The site on the flagellar secretion chaperone FliS, here from an unclassified member of the Acidobacteriota, poses a problem of mixed chemistry. Its helices display leucine, isoleucine, valine and tryptophan side chains among acidic and basic ones. A binder has to cover the nonpolar surface while leaving the nearby charges either paired or in water.

Target sequence: MVHASRAAQHYVQTQVRSSSPLELVVMLYDGAIRSVTTALDAMARGDIRTRRDAISKALAIVGELQGTLNMERGGEIAERLDALYTWMTDSIVEATVKQDPKPLEDVRRILDVLRDGWQQIAARPVPEPVA

Starting nanobody (VHH): QVQLQESGGGLVQAGGSLRLSCAASGRTSRIVAMGWFRQAPGKEREFVAAIILLIGPTNYADSVKGRFTISRDNAKNTVYLQMNSLKPEDTAVYYCAASRGRFREESADYWGQGTQVTVSS

Structure prediction before any mutation:
């Protein structure tokens, strides 16, 4: 059993505010990844308006993901995700302030890893009946 | 409060290998990243490698890519730096660091005491 996969599965099962389907979480991740990619492309070609709008959308989506965390019942995983979402927000701001694509590339990489983790959990068969 | 304890430094011939370990203890759940910096005599401390503990992505300095591998054991709250194909220019004090945010020297929250790695020609 992969250590990170087991921890993520446990968190999802204990998430009280997970009335939202896991499918919707993956869609939010896809939206954030698209927004960061748009921002990176706009930075590369000097399109300031497109970059600004894409950055604003990326920040809003990360904020929504962070705001839906169940810090009361989500335990250590919720704390680690909260810290990682703060890391993403700080990185997006830094990329904008310094006009540096590297922090945004880092955020996209992390979002992609997390999205794949959620998708693997959503695709897993229903657990075997309890003995 | 988090404490970092390093081990595994020492003297090795060029071309050799060493593995550094860094064990974190205390309230580790807010740590996003752990990794390594190094400082050679007369030089500024420089980034070596980092890993995002929860999910595993890694970053490396260009000077060590392909030779060094950072890994983690989350059950032990420990990160490792496997150093292969060591060169005399890898000689430095290696510092473990941990961060609740982006992994940078100026913003790392916790530091180990450092361990000497010496690569003889």

All structures and binding effects described here are computed predictions, and none has been measured. Numbering runs sequentially along each chain and follows no antibody scheme.

At the start, the binder's first loop, CDR1, meets the target between Glu76 and Trp87. CDR2 covers target Arg80, Leu81 and the patch around Ile110, while CDR3 brings arginines to target Glu94 and Asp106. Each variant is made from the working design, meaning the best one so far.

## Variant 1: position 30

R30W ranks worse than the starting design. Binder Arg30, in CDR1, only grazes target Ala83, and with tryptophan there the model cannot place the binder reliably. A flexible cation has become a bulky aromatic, but so marginal a contact does not explain the loss.

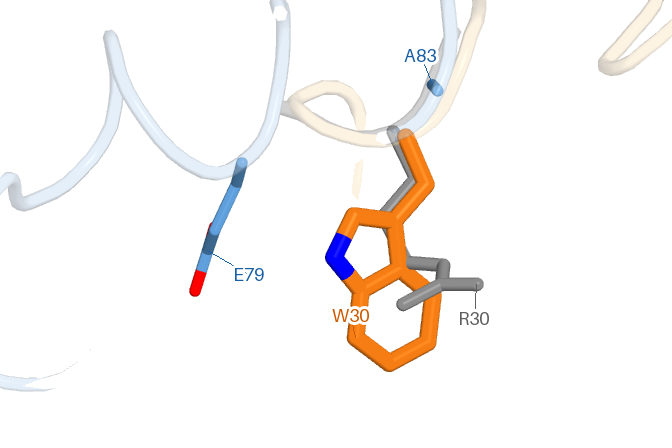
R30W near target Glu79 and Ala83, with the old side chain in gray, the new one in orange and target residues in blue. Only one of the repeated predictions is pictured each time, with dashes for its possible hydrogen bonds; some don't hold up in repeat predictions, and the text doesn't count them.

## Variant 2: position 52

With I52Y, predicted affinity decreases sharply. Binder Ile52, in CDR2, lies just within reach of target Leu84 and Ile110, whereas the tyrosine variant has no dependable pose. A large ring with a polar hydroxyl may be hard to accommodate beside these aliphatic residues.

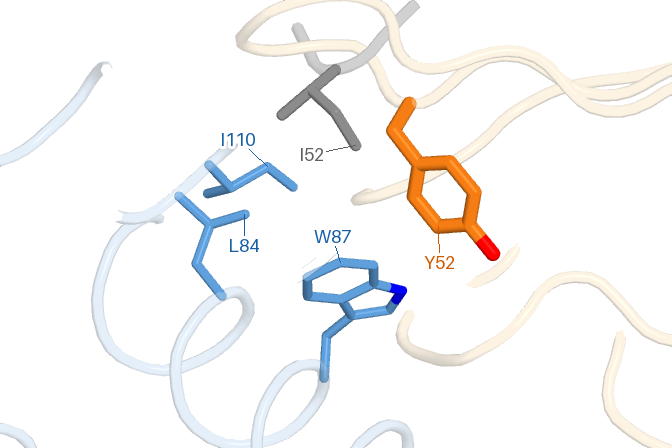
I52Y beside target Leu84, Trp87 and Ile110.

## Variant 3: positions 30 and 104

R30Y+R104N is a much poorer predicted binder. It replaces both the arginine that brushes target Ala83 and the CDR3 arginine that forms a salt bridge with target Glu94. The new arrangement is uncertain. Neutral asparagine cannot preserve the ion pair, which is a plausible cost, though the two substitutions cannot be judged separately.

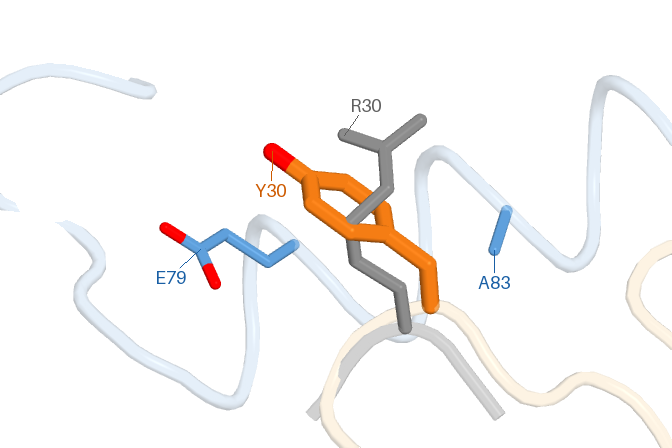
R30Y with target Glu79 and Ala83.

## Variant 4: position 52

I52L is predicted to be damaging. The binder's light contact with target Leu84 and Ile110 gives way to a poorly defined complex. Leucine matches isoleucine in size and nonpolar character but branches one carbon farther from the backbone, so the position appears sensitive to shape.

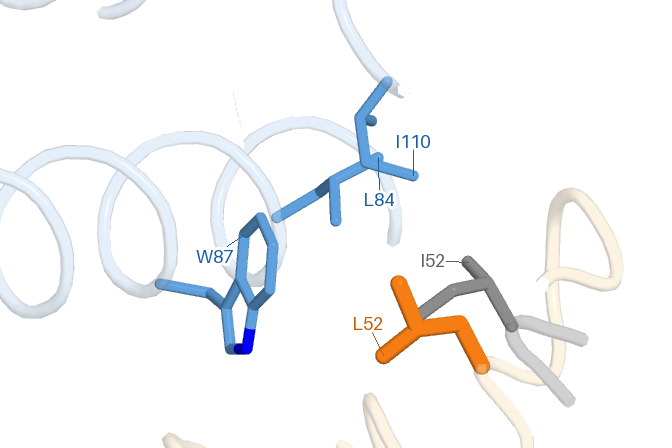
I52L next to target Leu84, Trp87 and Ile110.

## Variant 5: positions 28, 29 and 54

T28K+S29P+L54M is less likely to bind, by the model. In the working design, the backbone of binder Thr28 hydrogen-bonds to target Arg80, Ser29 rests on target Glu76 and hydrogen-bonds to Glu79, and Leu54 lies against target Arg80 and Leu81. No trustworthy pose shows what replaces these contacts. Proline removes a hydroxyl and constrains the loop, and methionine is more flexible than leucine, but any of the three changes could be responsible.

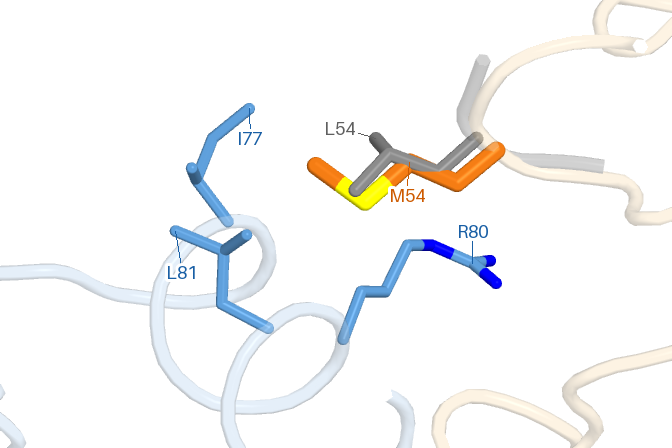
L54M beside target Ile77, Arg80 and Leu81.

## Variant 6: positions 30 and 54

R30G+L54V ranks far worse, and its placement on the target is unresolved. Valine shortens the binder side chain that reaches target Arg80 and Leu81, while glycine removes the one near target Ala83. Poorer packing, a looser CDR1 or both could account for the result.

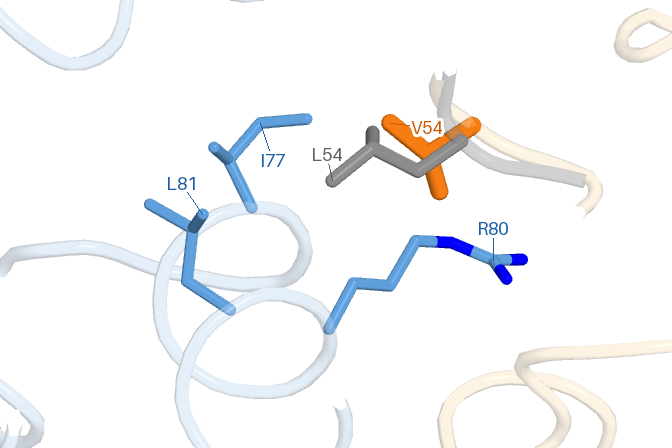
L54V near target Ile77, Arg80 and Leu81, with the variant laid onto the working design's pose.

## Variant 7: positions 52 and 101

Predicted affinity decreases steeply with I52V+G101E. Binder Ile52 skims target Leu84 and Ile110, and Gly101 in CDR3 skims target Trp87, but the variant's contacts cannot be assigned. It trims a nonpolar side chain and adds a charge near an aromatic ring, either of which may be unfavorable. The starting sequence remains the working design.

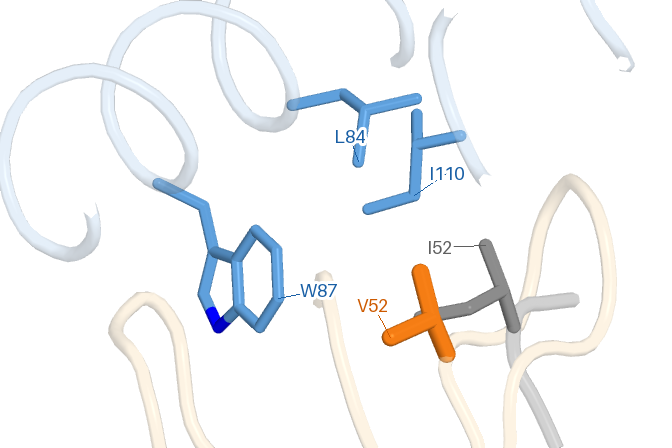
I52V with target Leu84, Trp87 and Ile110.

## Variant 8: positions 31 and 101

I31T+G101S ranks better and becomes the working design. Binder Ile31 makes a backbone hydrogen bond to target Arg80, which Thr31 only brushes. In exchange, Ser101 makes a backbone hydrogen bond to target Trp87, where glycine has little contact.

Elsewhere, binder Ile55 gains packing against target Leu84, and binder Asn59 a hydrogen bond to target Lys102. Binder Pro57 loses its packing with target Ile110, and Arg102 its hydrogen bond to target Ser91. The benefit may come from this general resettling and cannot be assigned to either substitution alone.

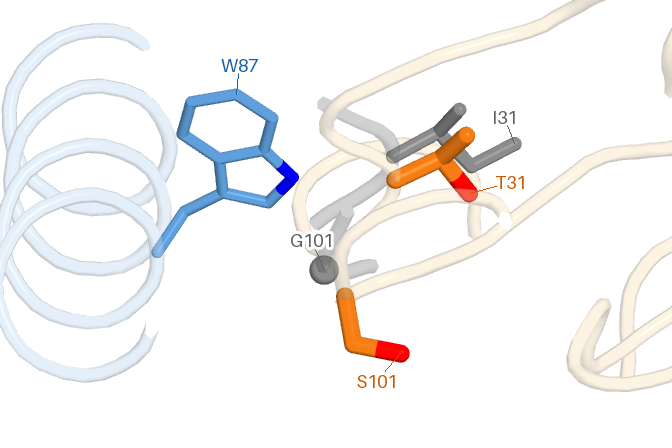
I31T+G101S, shown with target Trp87.

## Variant 9: positions 54 and 104

L54I+R104K is predicted to be highly damaging. Binder Leu54 now lies against target Arg80, Leu81 and Leu84, while Arg104 pairs with target Glu94 close to the like charge of target Lys98. The variant yields no reliable pose. Both substitutions preserve chemical class, which suggests that geometry matters at one position or both: isoleucine branches differently, and lysine lacks arginine's broad, planar hydrogen-bonding group.

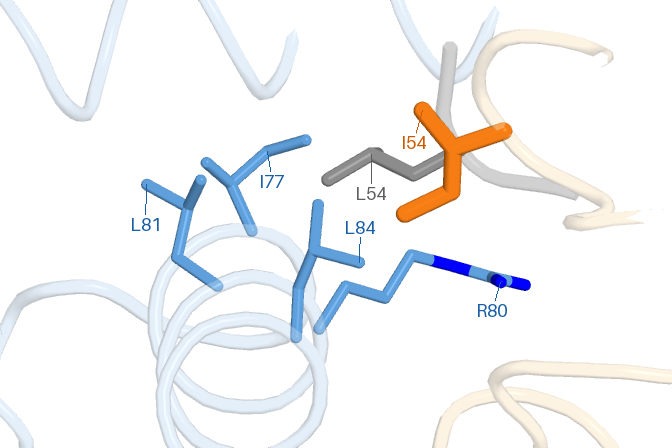
L54I among target Ile77, Arg80, Leu81 and Leu84.

## Variant 10: position 55

I55V is a much better predicted binder and is carried forward. Binder Val55 touches the same target residues as isoleucine does, namely Leu84, Ile110, Val113 and Leu114, and binder Pro57 gains packing against target Arg109. Valine keeps the branched, nonpolar character with one carbon fewer, perhaps letting CDR2 sit more comfortably on this hydrophobic patch. The contacts alone do not explain the size of the gain.

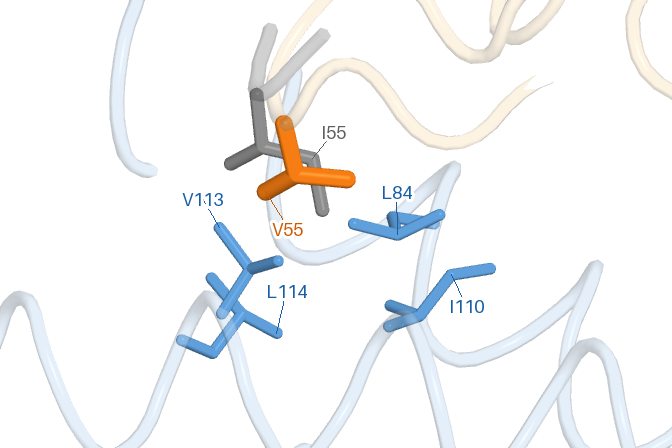
I55V against target Leu84, Ile110, Val113 and Leu114.

## Variant 11: positions 57, 107 and 108

With P57D+S107N+A108I, predicted affinity increases, and all three substitutions enter the working design. Where binder Pro57 simply rests on target Arg109, Asp57 forms a salt bridge with it and packs against both Arg109 and Ile110. Binder Val55 meanwhile loses its packing with target Leu84.

Binder positions 107 and 108 make no lasting contact with the target before or after. The new ion pair is thus the most visible explanation, although an indirect effect through CDR3 cannot be excluded.

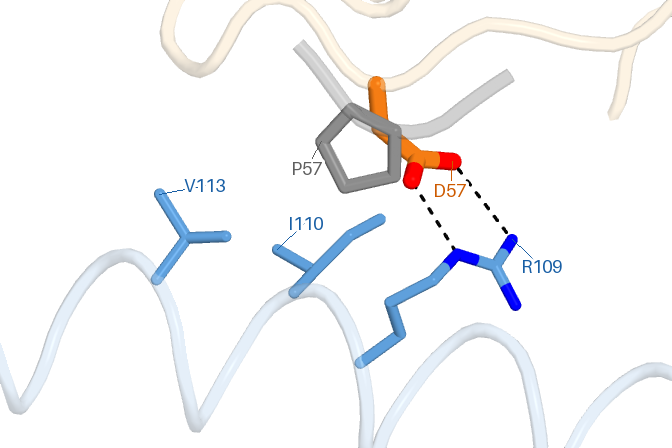
P57D beside target Arg109, Ile110 and Val113.

## Variant 12: position 102

R102D is far less likely to bind, by the model. In the working design, binder Arg102 lies along target Trp87, Ser91 and Pro103, again hydrogen-bonds to Ser91, and forms a salt bridge with target Asp106 despite the nearby target Lys102. Aspartate retains only a glancing contact with Trp87, probably being too short for the packing and of the opposite charge to that which Asp106 favors. A hydrogen bond from binder Thr28 to target Arg80 also disappears, as does the packing of binder Ile52 on target Trp87.

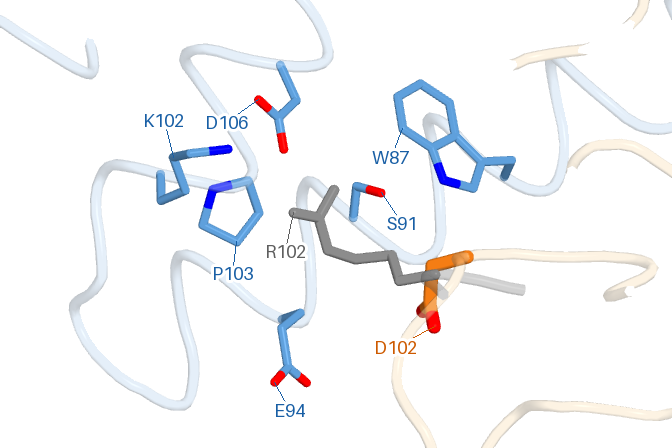
R102D with target Trp87, Ser91, Glu94, Lys102, Pro103 and Asp106.

## Variant 13: position 55

V55W ranks far worse. Binder Val55 fits against target Ile110, Val113 and Leu114, whereas the tryptophan variant cannot be placed with confidence. The indole is probably too large. Valine outranks both isoleucine and tryptophan here, suggesting that the patch rewards compactness over added hydrophobic area.

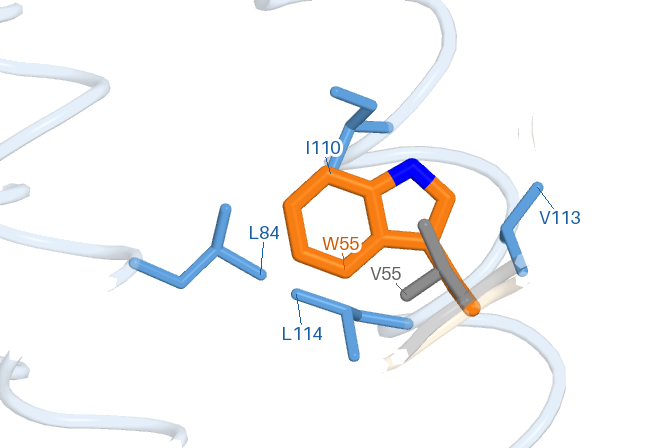
V55W near target Leu84, Ile110, Val113 and Leu114, with the variant superimposed on the working design's pose.

## Variant 14: positions 32, 54 and 102

V32A+L54F+R102I brings a large decrease in predicted affinity. Binder Val32 covers target Ala83, Leu84 and Trp87, of which alanine reaches only Ala83. Phe54 keeps leucine's partners and adds target Leu114. Ile102 settles against target Asp90 and Glu94, without arginine's hydrogen bond or salt bridge.

In CDR1, binder Arg27 gains a salt bridge with target Glu79, but Ser29 stops packing on that residue and Thr28 loses its hydrogen bonding to target Arg80. The losses appear to outweigh the added contacts, though each substitution's share is unknown.

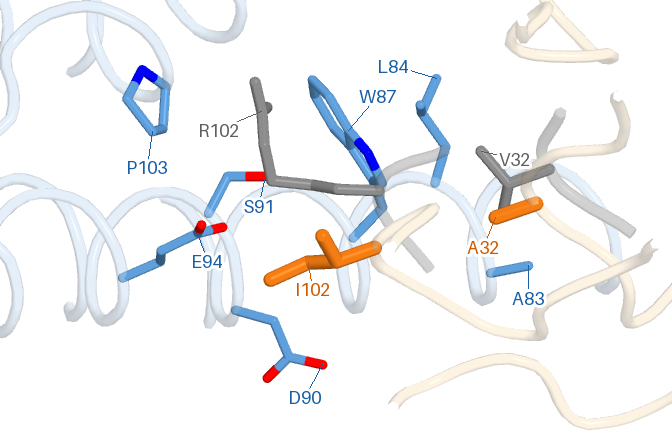
V32A+R102I with target Ala83, Leu84, Trp87, Asp90, Ser91, Glu94 and Pro103.

## Variant 15: position 102

R102I alone is a much poorer predicted binder. Isoleucine contacts target Asp90, Ser91 and Glu94, giving up the packing on Trp87 and Pro103, the hydrogen bond to Ser91 and the salt bridge with Asp106. A new hydrogen bond between binder Ser101 and target Asp90 does not make up the difference. This substitution is enough for a large loss, plausibly because a short hydrocarbon can neither match arginine's reach nor pair with the surrounding acids.

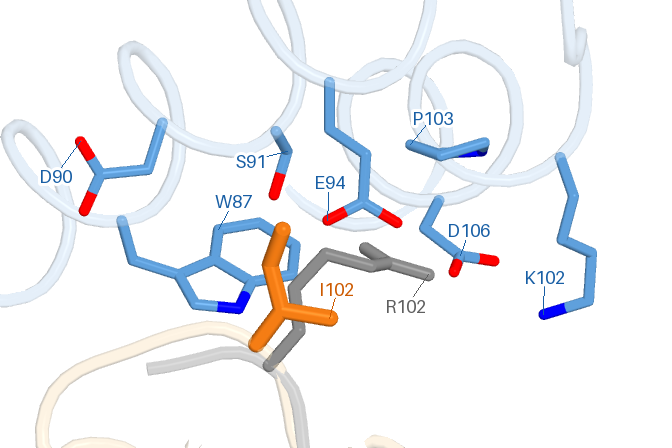
R102I amid target Trp87, Asp90, Ser91, Glu94, Lys102, Pro103 and Asp106.

## Variant 16: positions 54, 102 and 104

L54F+R102N+R104Y is predicted to be severely damaging. Binder Phe54 keeps target Arg80 and Leu81 and trades Leu84 for Ile77 and Leu114. Asn102 merely grazes target Trp87, and Tyr104 scarcely reaches target Glu94 and Pro103, so the CDR3 salt bridges are gone. Binder Thr28 also loses a hydrogen bond to target Arg80.

Losing the arginines is the likeliest cause. Phenylalanine at 54 has appeared only alongside replacements of Arg102, so its own effect remains open.

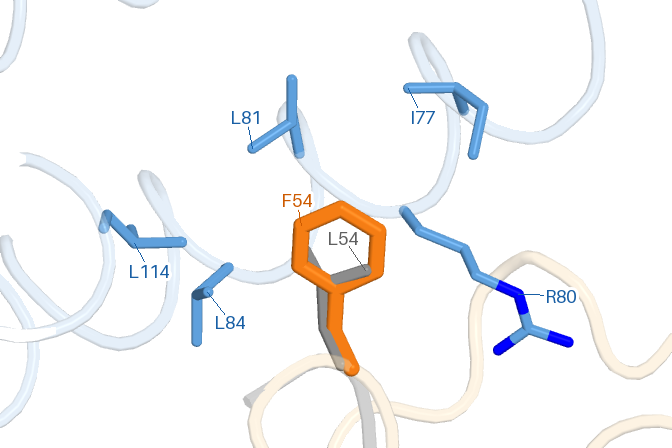
L54F among target Ile77, Arg80, Leu81, Leu84 and Leu114.

## Variant 17: position 101

S101Y is predicted to be tolerated, ranking about level with the working design, which keeps serine. By this stage binder Ser101 touches target Trp87 only lightly, and tyrosine does little more with Trp87 and Asp90. Binder Arg102 loses its hydrogen bond to target Ser91 at no evident net cost. Position 101 seems to have room for a ring without offering it a useful partner.

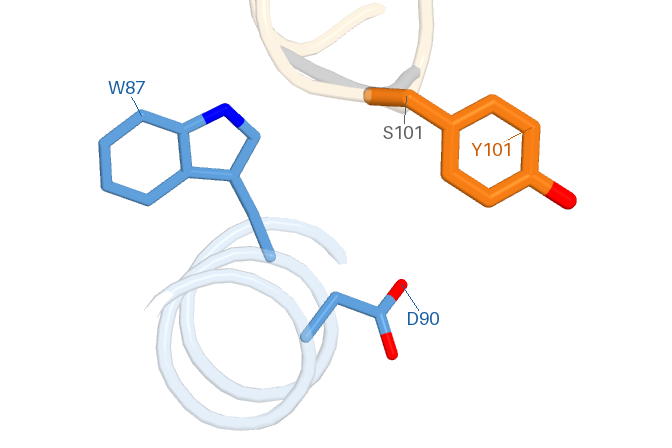
S101Y near target Trp87 and Asp90.

## Variant 18: positions 52 and 104

I52T+R104S ranks far worse. Binder Ile52 now packs against target Trp87 and Ile110, while the smaller, more polar threonine hardly reaches Ile110. Ser104 gives up the salt bridge with target Glu94 and finds no steady partner, and binder Thr28 loses its hydrogen bonding to target Arg80. Lost packing and lost charge pairing may both contribute.

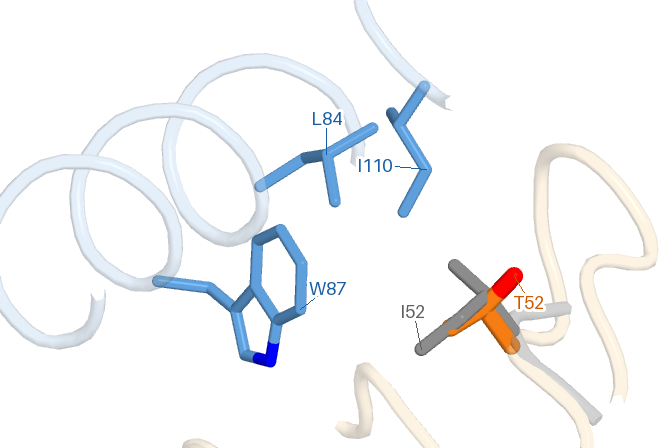
I52T beside target Leu84, Trp87 and Ile110.

## The resulting design

The best design overall is variant 11, which carries I31T+I55V+P57D+G101S+S107N+A108I. It ranks far better than the start, and its interface is predicted with confidence.

Final sequence: QVQLQESGGGLVQAGGSLRLSCAASGRTSRTVAMGWFRQAPGKEREFVAAIILLVGDTNYADSVKGRFTISRDNAKNTVYLQMNSLKPEDTAVYYCAASRSRFREENIDYWGQGTQVTVSS

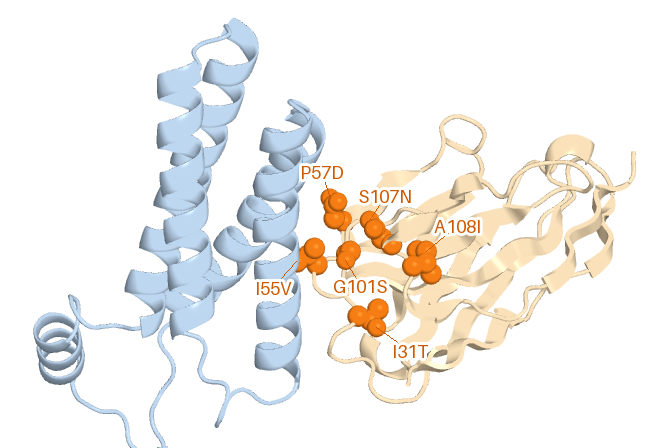
The whole final complex, with the target in pale blue, the binder in pale orange and side chains that differ from the start as orange spheres.

## What this target wants from a binder

The predictions favor closely fitted aliphatic side chains on the nonpolar surface. Binder Val32 covers target Ala83, Leu84 and Trp87; Ile52 meets target Trp87 and Ile110; Leu54 lies on target Arg80, Leu81 and Leu84; and Val55 sits on target Ile110, Val113 and Leu114. Compact valine at 55 is the only gain traced to a single substitution.

Around this core, they favor complementary charges: binder Arg102 for target Asp106, Arg104 for target Glu94, and Asp57 for target Arg109. The evidence is firmest for Arg102, since the other two change only in combinations. CDR1 adds polar contacts, with binder Thr28 hydrogen-bonded to target Arg80, Ser29 to target Glu79, and Arg30 paired with target Asp82 in the final model. Binder position 101 accepts serine or tyrosine.

The predictions argue against tryptophan at binder positions 30 and 55, tyrosine or even leucine at 52, and an acidic or aliphatic replacement for Arg102. They also favor keeping Leu54 and Arg104, because every combination that alters either ranks worse, even when size or charge is conserved.